Substitutions in a minibinder against antibiotic biosynthesis monooxygenase

The starting design is a 91-residue minibinder that lays its beta strands against a largely helical surface of the target, antibiotic biosynthesis monooxygenase.

Target sequence: MILEIATFDIKEQSQTAFIDAFQEAKLVVSKSKGFIGLEFQHCIEIPTKFVVLIQWETLEDHTIGFRESPLFTQWRAILSPHFQNPPIAEHFEIIDSL

Starting binder sequence: GPIKLSITKLKLSTVYVFEVAEGYDAEKYFEEISDYYIKKYGLKLDSESDKDDFLEIFYNSKEYDVYFYLDKKASVFAIALLEKEKVKKLQ

Structure prediction before any mutation:
Amino acid sequence: MILEIATFDIKEQSQTAFIDAFQEAKLVVSKSKGFIGLEFQHCIEIPTKFVVLIQWETLEDHTIGFRESPLFTQWRAILSPHFQNPPIAEHFEIIDSL
Amino acid sequence: GPIKLSITKLKLSTVYVFEVAEGYDAEKYFEEISDYYIKKYGLKLDSESDKDDFLEIFYNSKEYDVYFYLDKKASVFAIALLEKEKVKKLQ
Repeated sequence: MILEIATFDIKEQSQTAFIDAFQEAKLVVSKSKGFIGLEFQHCIEIPTKFVVLIQWETLEDHTIGFRESPLFTQWRAILSPHFQNPPIAEHFEIIDSL
Repeated sequence: GPIKLSITKLKLSTVYVFEVAEGYDAEKYFEEISDYYIKKYGLKLDSESDKDDFLEIFYNSKEYDVYFYLDKKASVFAIALLEKEKVKKLQ
């Protein structure tokens, strides 16, 4: 199980439109093999900053399976119009849990 | 045909995804289809980002902003039509 954390920097005038677009984008990524679940977060301190946490069965399910599929093109086309800067995606494995 | 079209309708936009069959030139179809929409809607170039892996282009008109996306590594491209009046209303 791998956690993806993607950080979005959104155009100041596009925040509401981005949140609305994400309602469809989450359905797109959820169709990808190895998708487990997601959580969508809005930074309280920085109104243009958003984070999505996505759980994947394997790293390759995200980096190859999703990223090289038509689903990724759909995800990009839905969300990218609202980006101020390119998103940053990082991957984490569980070291410890309670 | 050589292109599979998928359409996603959102509150503020419509997204078209074009999957081009193996053996066909996706970049050529992208250019032909984008040129058609640019002329049809009288679109004006706003910005362009041309990277190793992809090409992103924004165009605009009075009624729409239009986003073009070409995946240079795959046979897939997309067009998003973004409604300006609904975006202003939400802000």

All structures and binding changes here come from a computational model's assessment of predicted interfaces, not from measurement.

Binder V15, V17, Y67, Y69 and V76 cover the target helix running from P70 to P81. Binder T8 hydrogen-bonds to target Q74, and binder E56 forms a salt bridge with target R76. Each variant is made from the running best, initially this design. Residues belong to the binder unless marked as the target's.

Does Y67->K compromise binding relative to the running best?

Prediction: Yes, it compromises it. The strand 5 tyrosine rests against target A77, S80 and P81. Lysine hydrogen-bonds to target S80 but covers less surface and brings a positive charge near target R76. Repulsion and lost packing may both contribute.

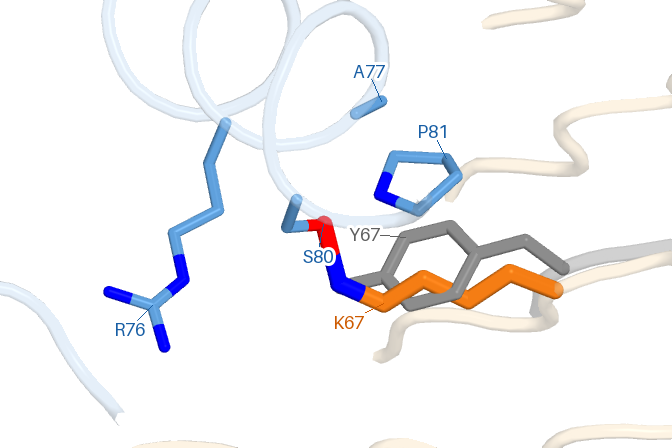
Y67->K beside target R76, A77, S80 and P81, with the old side chain gray, the new one orange and target residues blue. Here and below, any dashes link polar atoms that lie close in one sampled model; the text goes by what most predictions agree on, which may be fewer bonds.

Rate T14->K: helps, hurts, or neutral?

Prediction: Neutral. Neither side chain makes a lasting target contact from this strand 2 position, which probably explains why the added charge is tolerated.

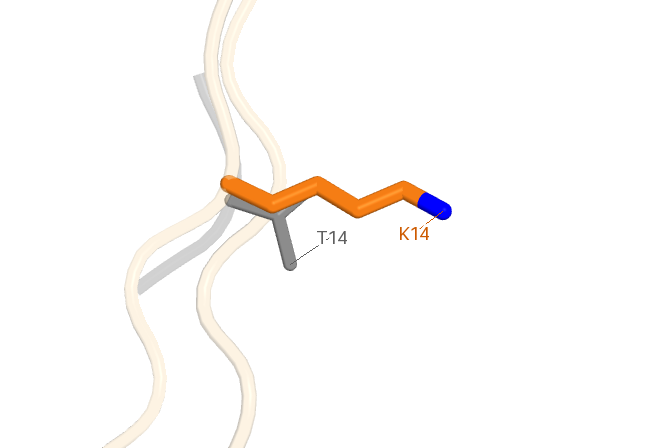
T14->K, with no target residue near enough to draw.

What do V17->Q and A78->Y together do to complex formation?

Prediction: Complex formation is disfavoured. Beforehand, V17 on strand 2 lies against target Q74, while A78 on strand 6 grazes target T73 and A77. The variant cannot be placed reliably on the target, so crowding by tyrosine is only a guess, and either substitution could be responsible.

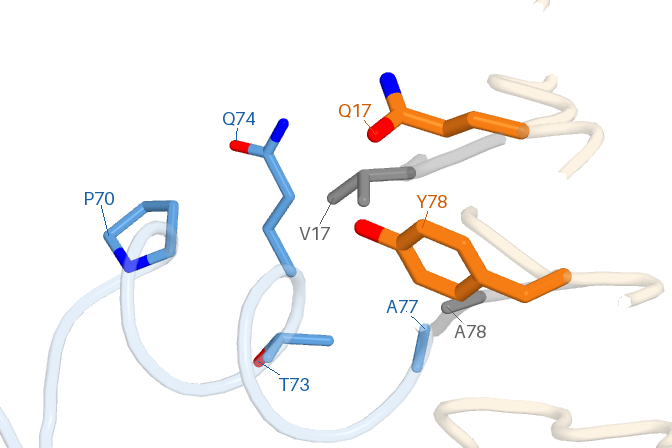
V17->Q and A78->Y with target P70, T73, Q74 and A77.

Is binding better after E19->Q, or not?

Prediction: Not better; about the same. Glutamate and glutamine both reach target P70 from strand 2, suggesting that this contact does not need a charge.

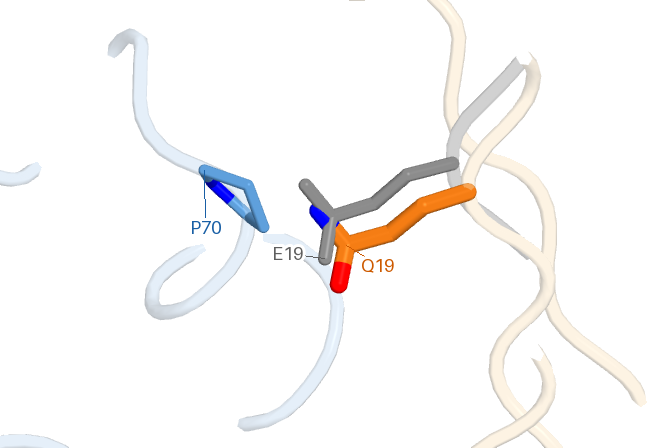
E19->Q beside target P70.

Does D71->N compromise binding?

Prediction: No, it is a large improvement, and the variant becomes the running best. The strand 5 aspartate only brushes target T73. Asparagine hydrogen-bonds to that residue and to the backbone of target E68 and S69, probably because its amide can donate hydrogen bonds where a carboxylate cannot. Elsewhere, D65 gains a salt bridge with target K11.

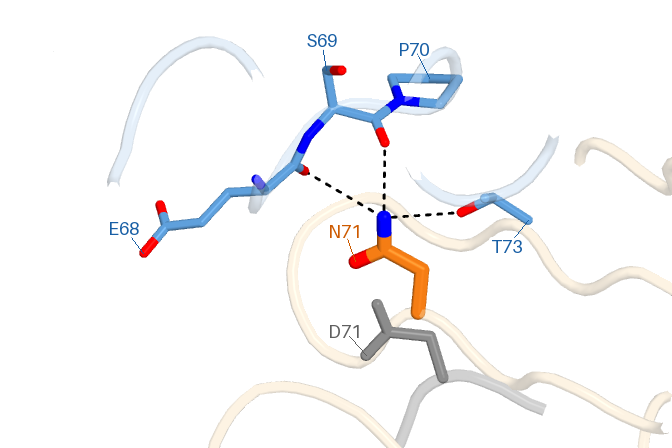
D71->N with target E68, S69, P70 and T73.

Rate A74->G: helps, hurts, or neutral?

Prediction: Neutral. This loop alanine touches target P70, whereas glycine just skims target E68. N71 loses its bonds to the target backbone while E19 regains target P70, with little net effect.

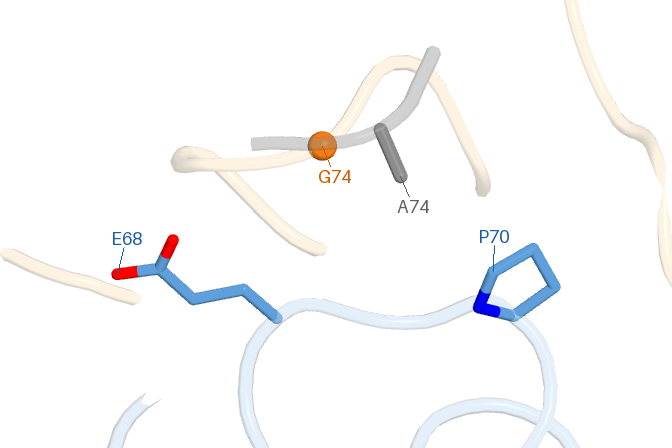
A74->G near target E68 and P70.

How does A74->R affect complex formation?

Prediction: It is strongly disfavoured. Arginine trades packing against target P70 for a hydrogen bond to the backbone of target E68, and V87 loses contact with target Q13. A long, positive side chain may suit this loop poorly, but the contacts do not explain so large a drop.

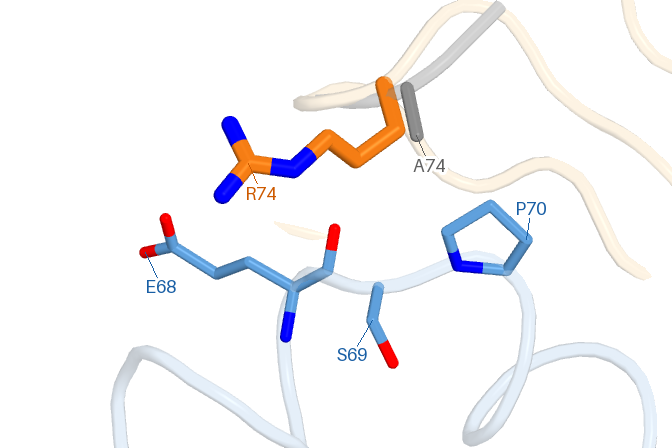
A74->R near target E68, S69 and P70.

Is binding better after K73->I, or not?

Prediction: Not better; essentially unchanged. Both loop residues lean on target E68, so a hydrocarbon surface seems to serve as well as lysine does.

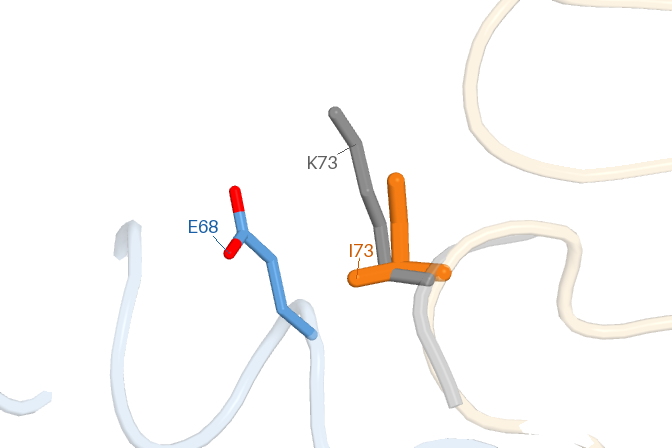
K73->I beside target E68.

Does Y69->G compromise binding relative to the running best?

Prediction: No, it improves it greatly and is carried forward. The strand 5 tyrosine covers target F72, T73 and R76, while glycine scarcely reaches target T73. However, F54 on strand 4 now settles against target F72 and R76, and E19 regains target P70. Removing one ring may make room for another to fit better in this design.

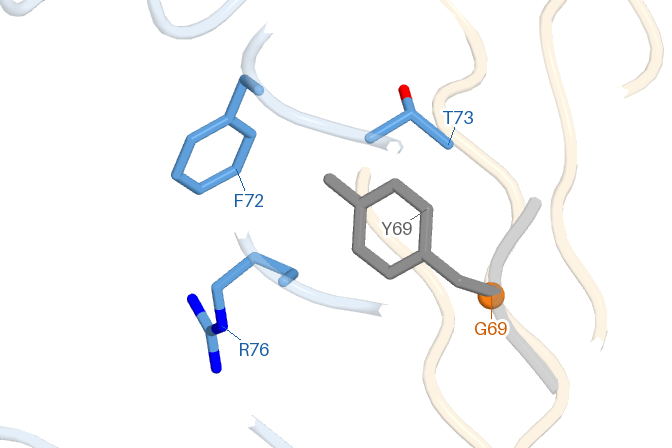
Y69->G with target F72, T73 and R76.

Rate F54->E: helps, hurts, or neutral?

Prediction: Neutral. Glutamate keeps the contact with target F72, gives up target R76 and forms a salt bridge with target R67. The charge pair plausibly offsets the lost aromatic packing.

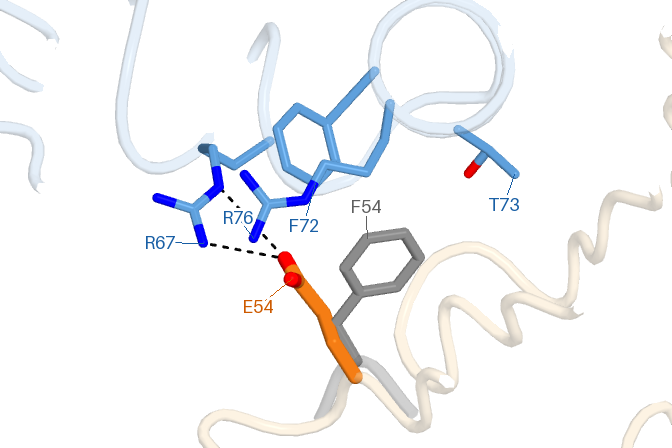
F54->E with target R67, F72, T73 and R76.

What do L12->T and V76->S together do to complex formation?

Prediction: Complex formation is favoured, and both join the running best. On strand 6, serine preserves valine's contacts with target P70 and T73 and adds a hydrogen bond to the latter. At loop position 12, leucine's packing against target A17 dwindles to glancing contact with target A17 and H82. The new bond is a plausible cause, but neither substitution is tested alone.

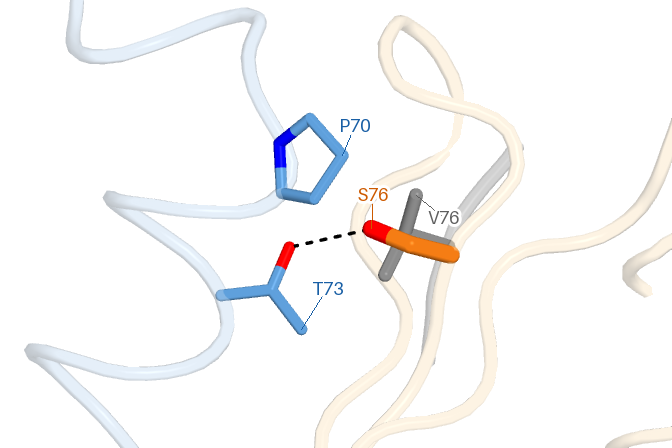
V76->S beside target P70 and T73.

Is binding better after A78->T and A80->Y, or not?

Prediction: Not better; it is far worse. Both strand 6 alanines make only faint contact. Threonine now presses on target T73 and A77, and tyrosine on target P81, while L82 loses target P81 and H82. The combined bulk may keep the strand from seating properly.

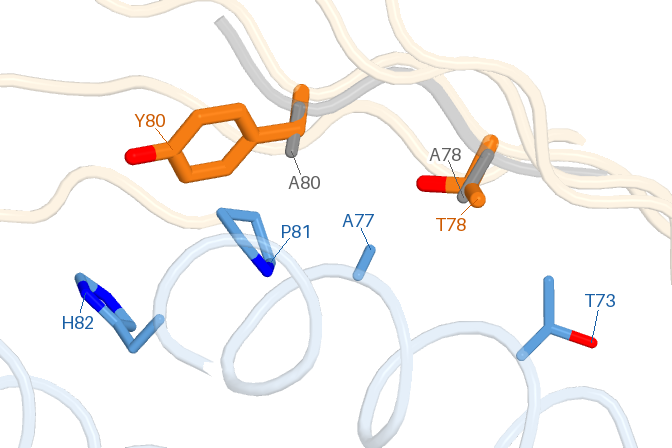
A78->T and A80->Y with target T73, A77, P81 and H82.

Do E19->A and A74->S together compromise binding?

Prediction: Yes, they compromise it. Position 19 no longer reaches target P70, although serine at 74 keeps target S69 and picks up that proline. K11 also loses its packing against target D20. Shortening residue 19 may be the cost, but the two effects cannot be separated.

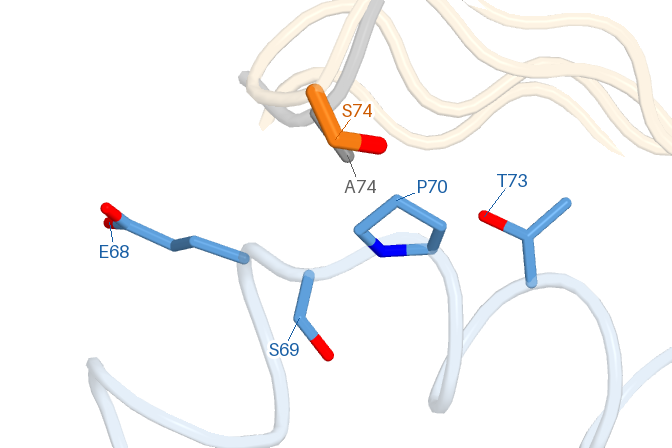
A74->S with target E68, S69, P70 and T73.

Rate A80->W: helps, hurts, or neutral?

Prediction: Neutral. Tryptophan lies against target P81, which alanine only grazes, while L82 loses that contact in an apparently even exchange. Tolerance of a large ring here casts suspicion on A78->T in the earlier pair, without proving it responsible.

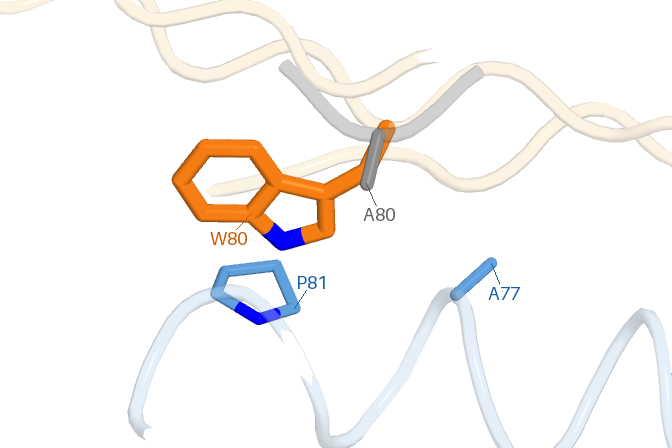
A80->W near target A77 and P81.

How does A78->D affect complex formation?

Prediction: It is disfavoured. Aspartate meets target T73 and A77 more closely than alanine does, and Y67 loses target R76. The likely penalty is extra bulk and an unpaired charge in a tight space.

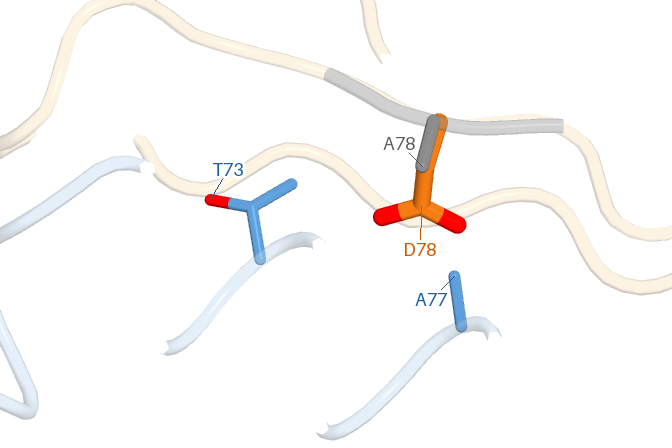
A78->D near target T73 and A77.

Is binding better after Y67->Q and A74->Y, or not?

Prediction: Not better; roughly level. Glutamine drops tyrosine's contact with target R76 but touches target A77 and P81 and hydrogen-bonds to target S80, without lysine's positive charge. Tyrosine at 74 extends contact from target S69 to target E68 and P70. A gain at one position could hide a loss at the other.

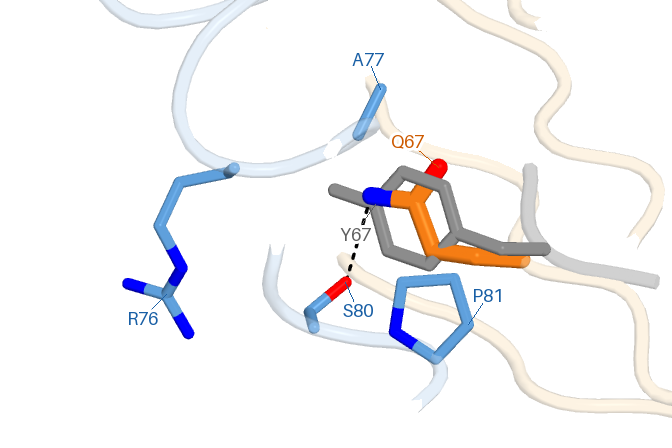
Y67->Q with target R76, A77, S80 and P81.

Do E19->A and K73->H together compromise binding?

Prediction: Yes, severely. Histidine retains lysine's contact with target E68, but alanine again loses target P70. T8 loses its hydrogen bond to target Q74, and V15 comes away from target A77 and I78. Both variants containing E19->A fare worse, which implicates it without isolating it.

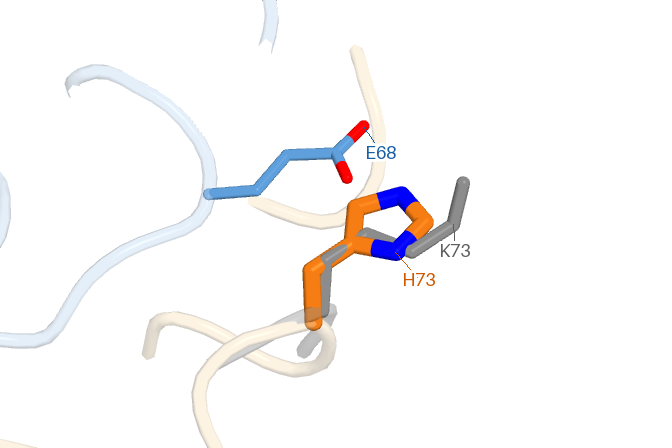
K73->H beside target E68.

Rate L10->D with A80->G: helps, hurts, or neutral?

Prediction: Neutral. At loop position 10, aspartate keeps target A21, loses target E24 and sits near the like-charged target D20. K11 swaps its salt bridge with target D20 for a backbone hydrogen bond, and glycine at 80 sheds alanine's marginal contacts. The loop apparently adjusts to the added charge.

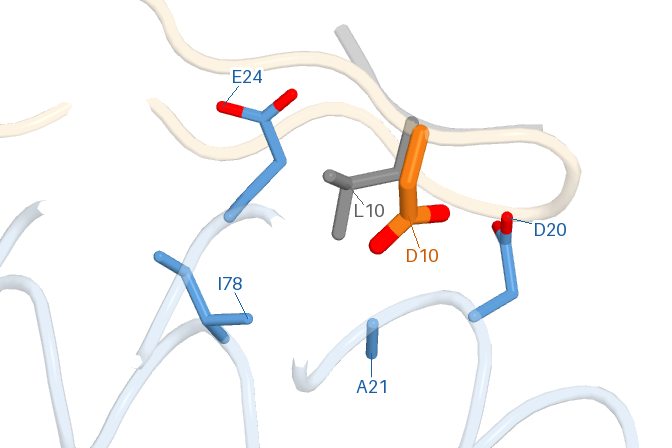
L10->D with target D20, A21, E24 and I78.

What does G69->Y do to complex formation?

Prediction: It leaves it essentially unaffected, so glycine stays. The restored tyrosine covers target T73 and R76, while F54 loses target F72, T73 and R76. The two rings seem to compete for one patch. Glycine's earlier advantage may depend on the surrounding sequence, which now includes T12 and S76, but the contacts do not explain the difference.

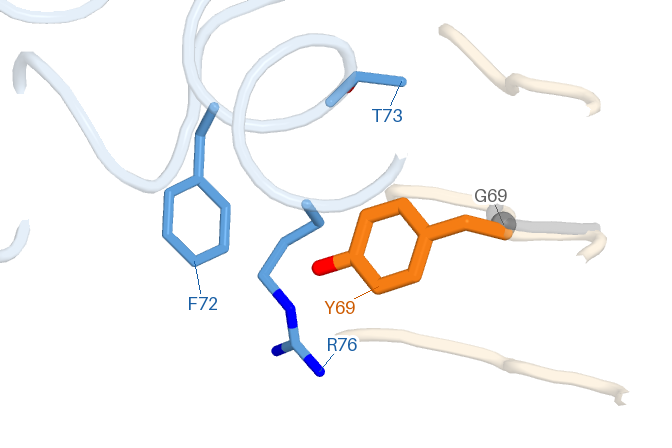
G69->Y with target F72, T73 and R76.

The best design overall carries L12->T, Y69->G, D71->N and V76->S. It is predicted to bind far better than the start, with a confidently modelled interface.

Final binder sequence: GPIKLSITKLKTSTVYVFEVAEGYDAEKYFEEISDYYIKKYGLKLDSESDKDDFLEIFYNSKEYDVYFGLNKKASSFAIALLEKEKVKKLQ

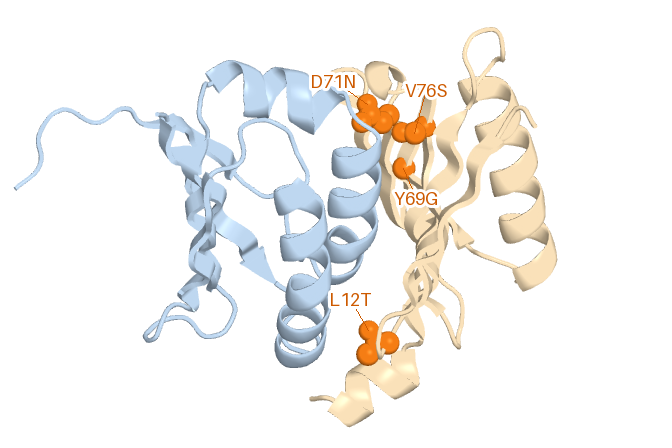
The final complex, with the target pale blue, the binder pale orange and side chains that differ from the start as orange spheres.

The predictions favour a sheet that fits closely against the target helix from P70 to P81, with hydrogen-bond donors near target T73. Asparagine at 71 has the clearest support, while serine at 76 is supported only together with threonine at 12. The target patch around F72 and R76 accepts a ring from position 54 or 69, and glutamate at 54 does about as well by pairing with target R67.

The modelled interface also rests on hydrophobic V15, V17 and L82, a long side chain such as glutamate or glutamine at 19, and tyrosine or possibly glutamine at 67. T8, K11 and E56 supply polar links to target Q74, D20 and R76 respectively, though none of the three is varied. Positions 14, 73 and 80 each tolerate a marked change in side chain. The predictions favour keeping alanine at 78, and avoiding lysine at 67, arginine at 74 and probably alanine at 19.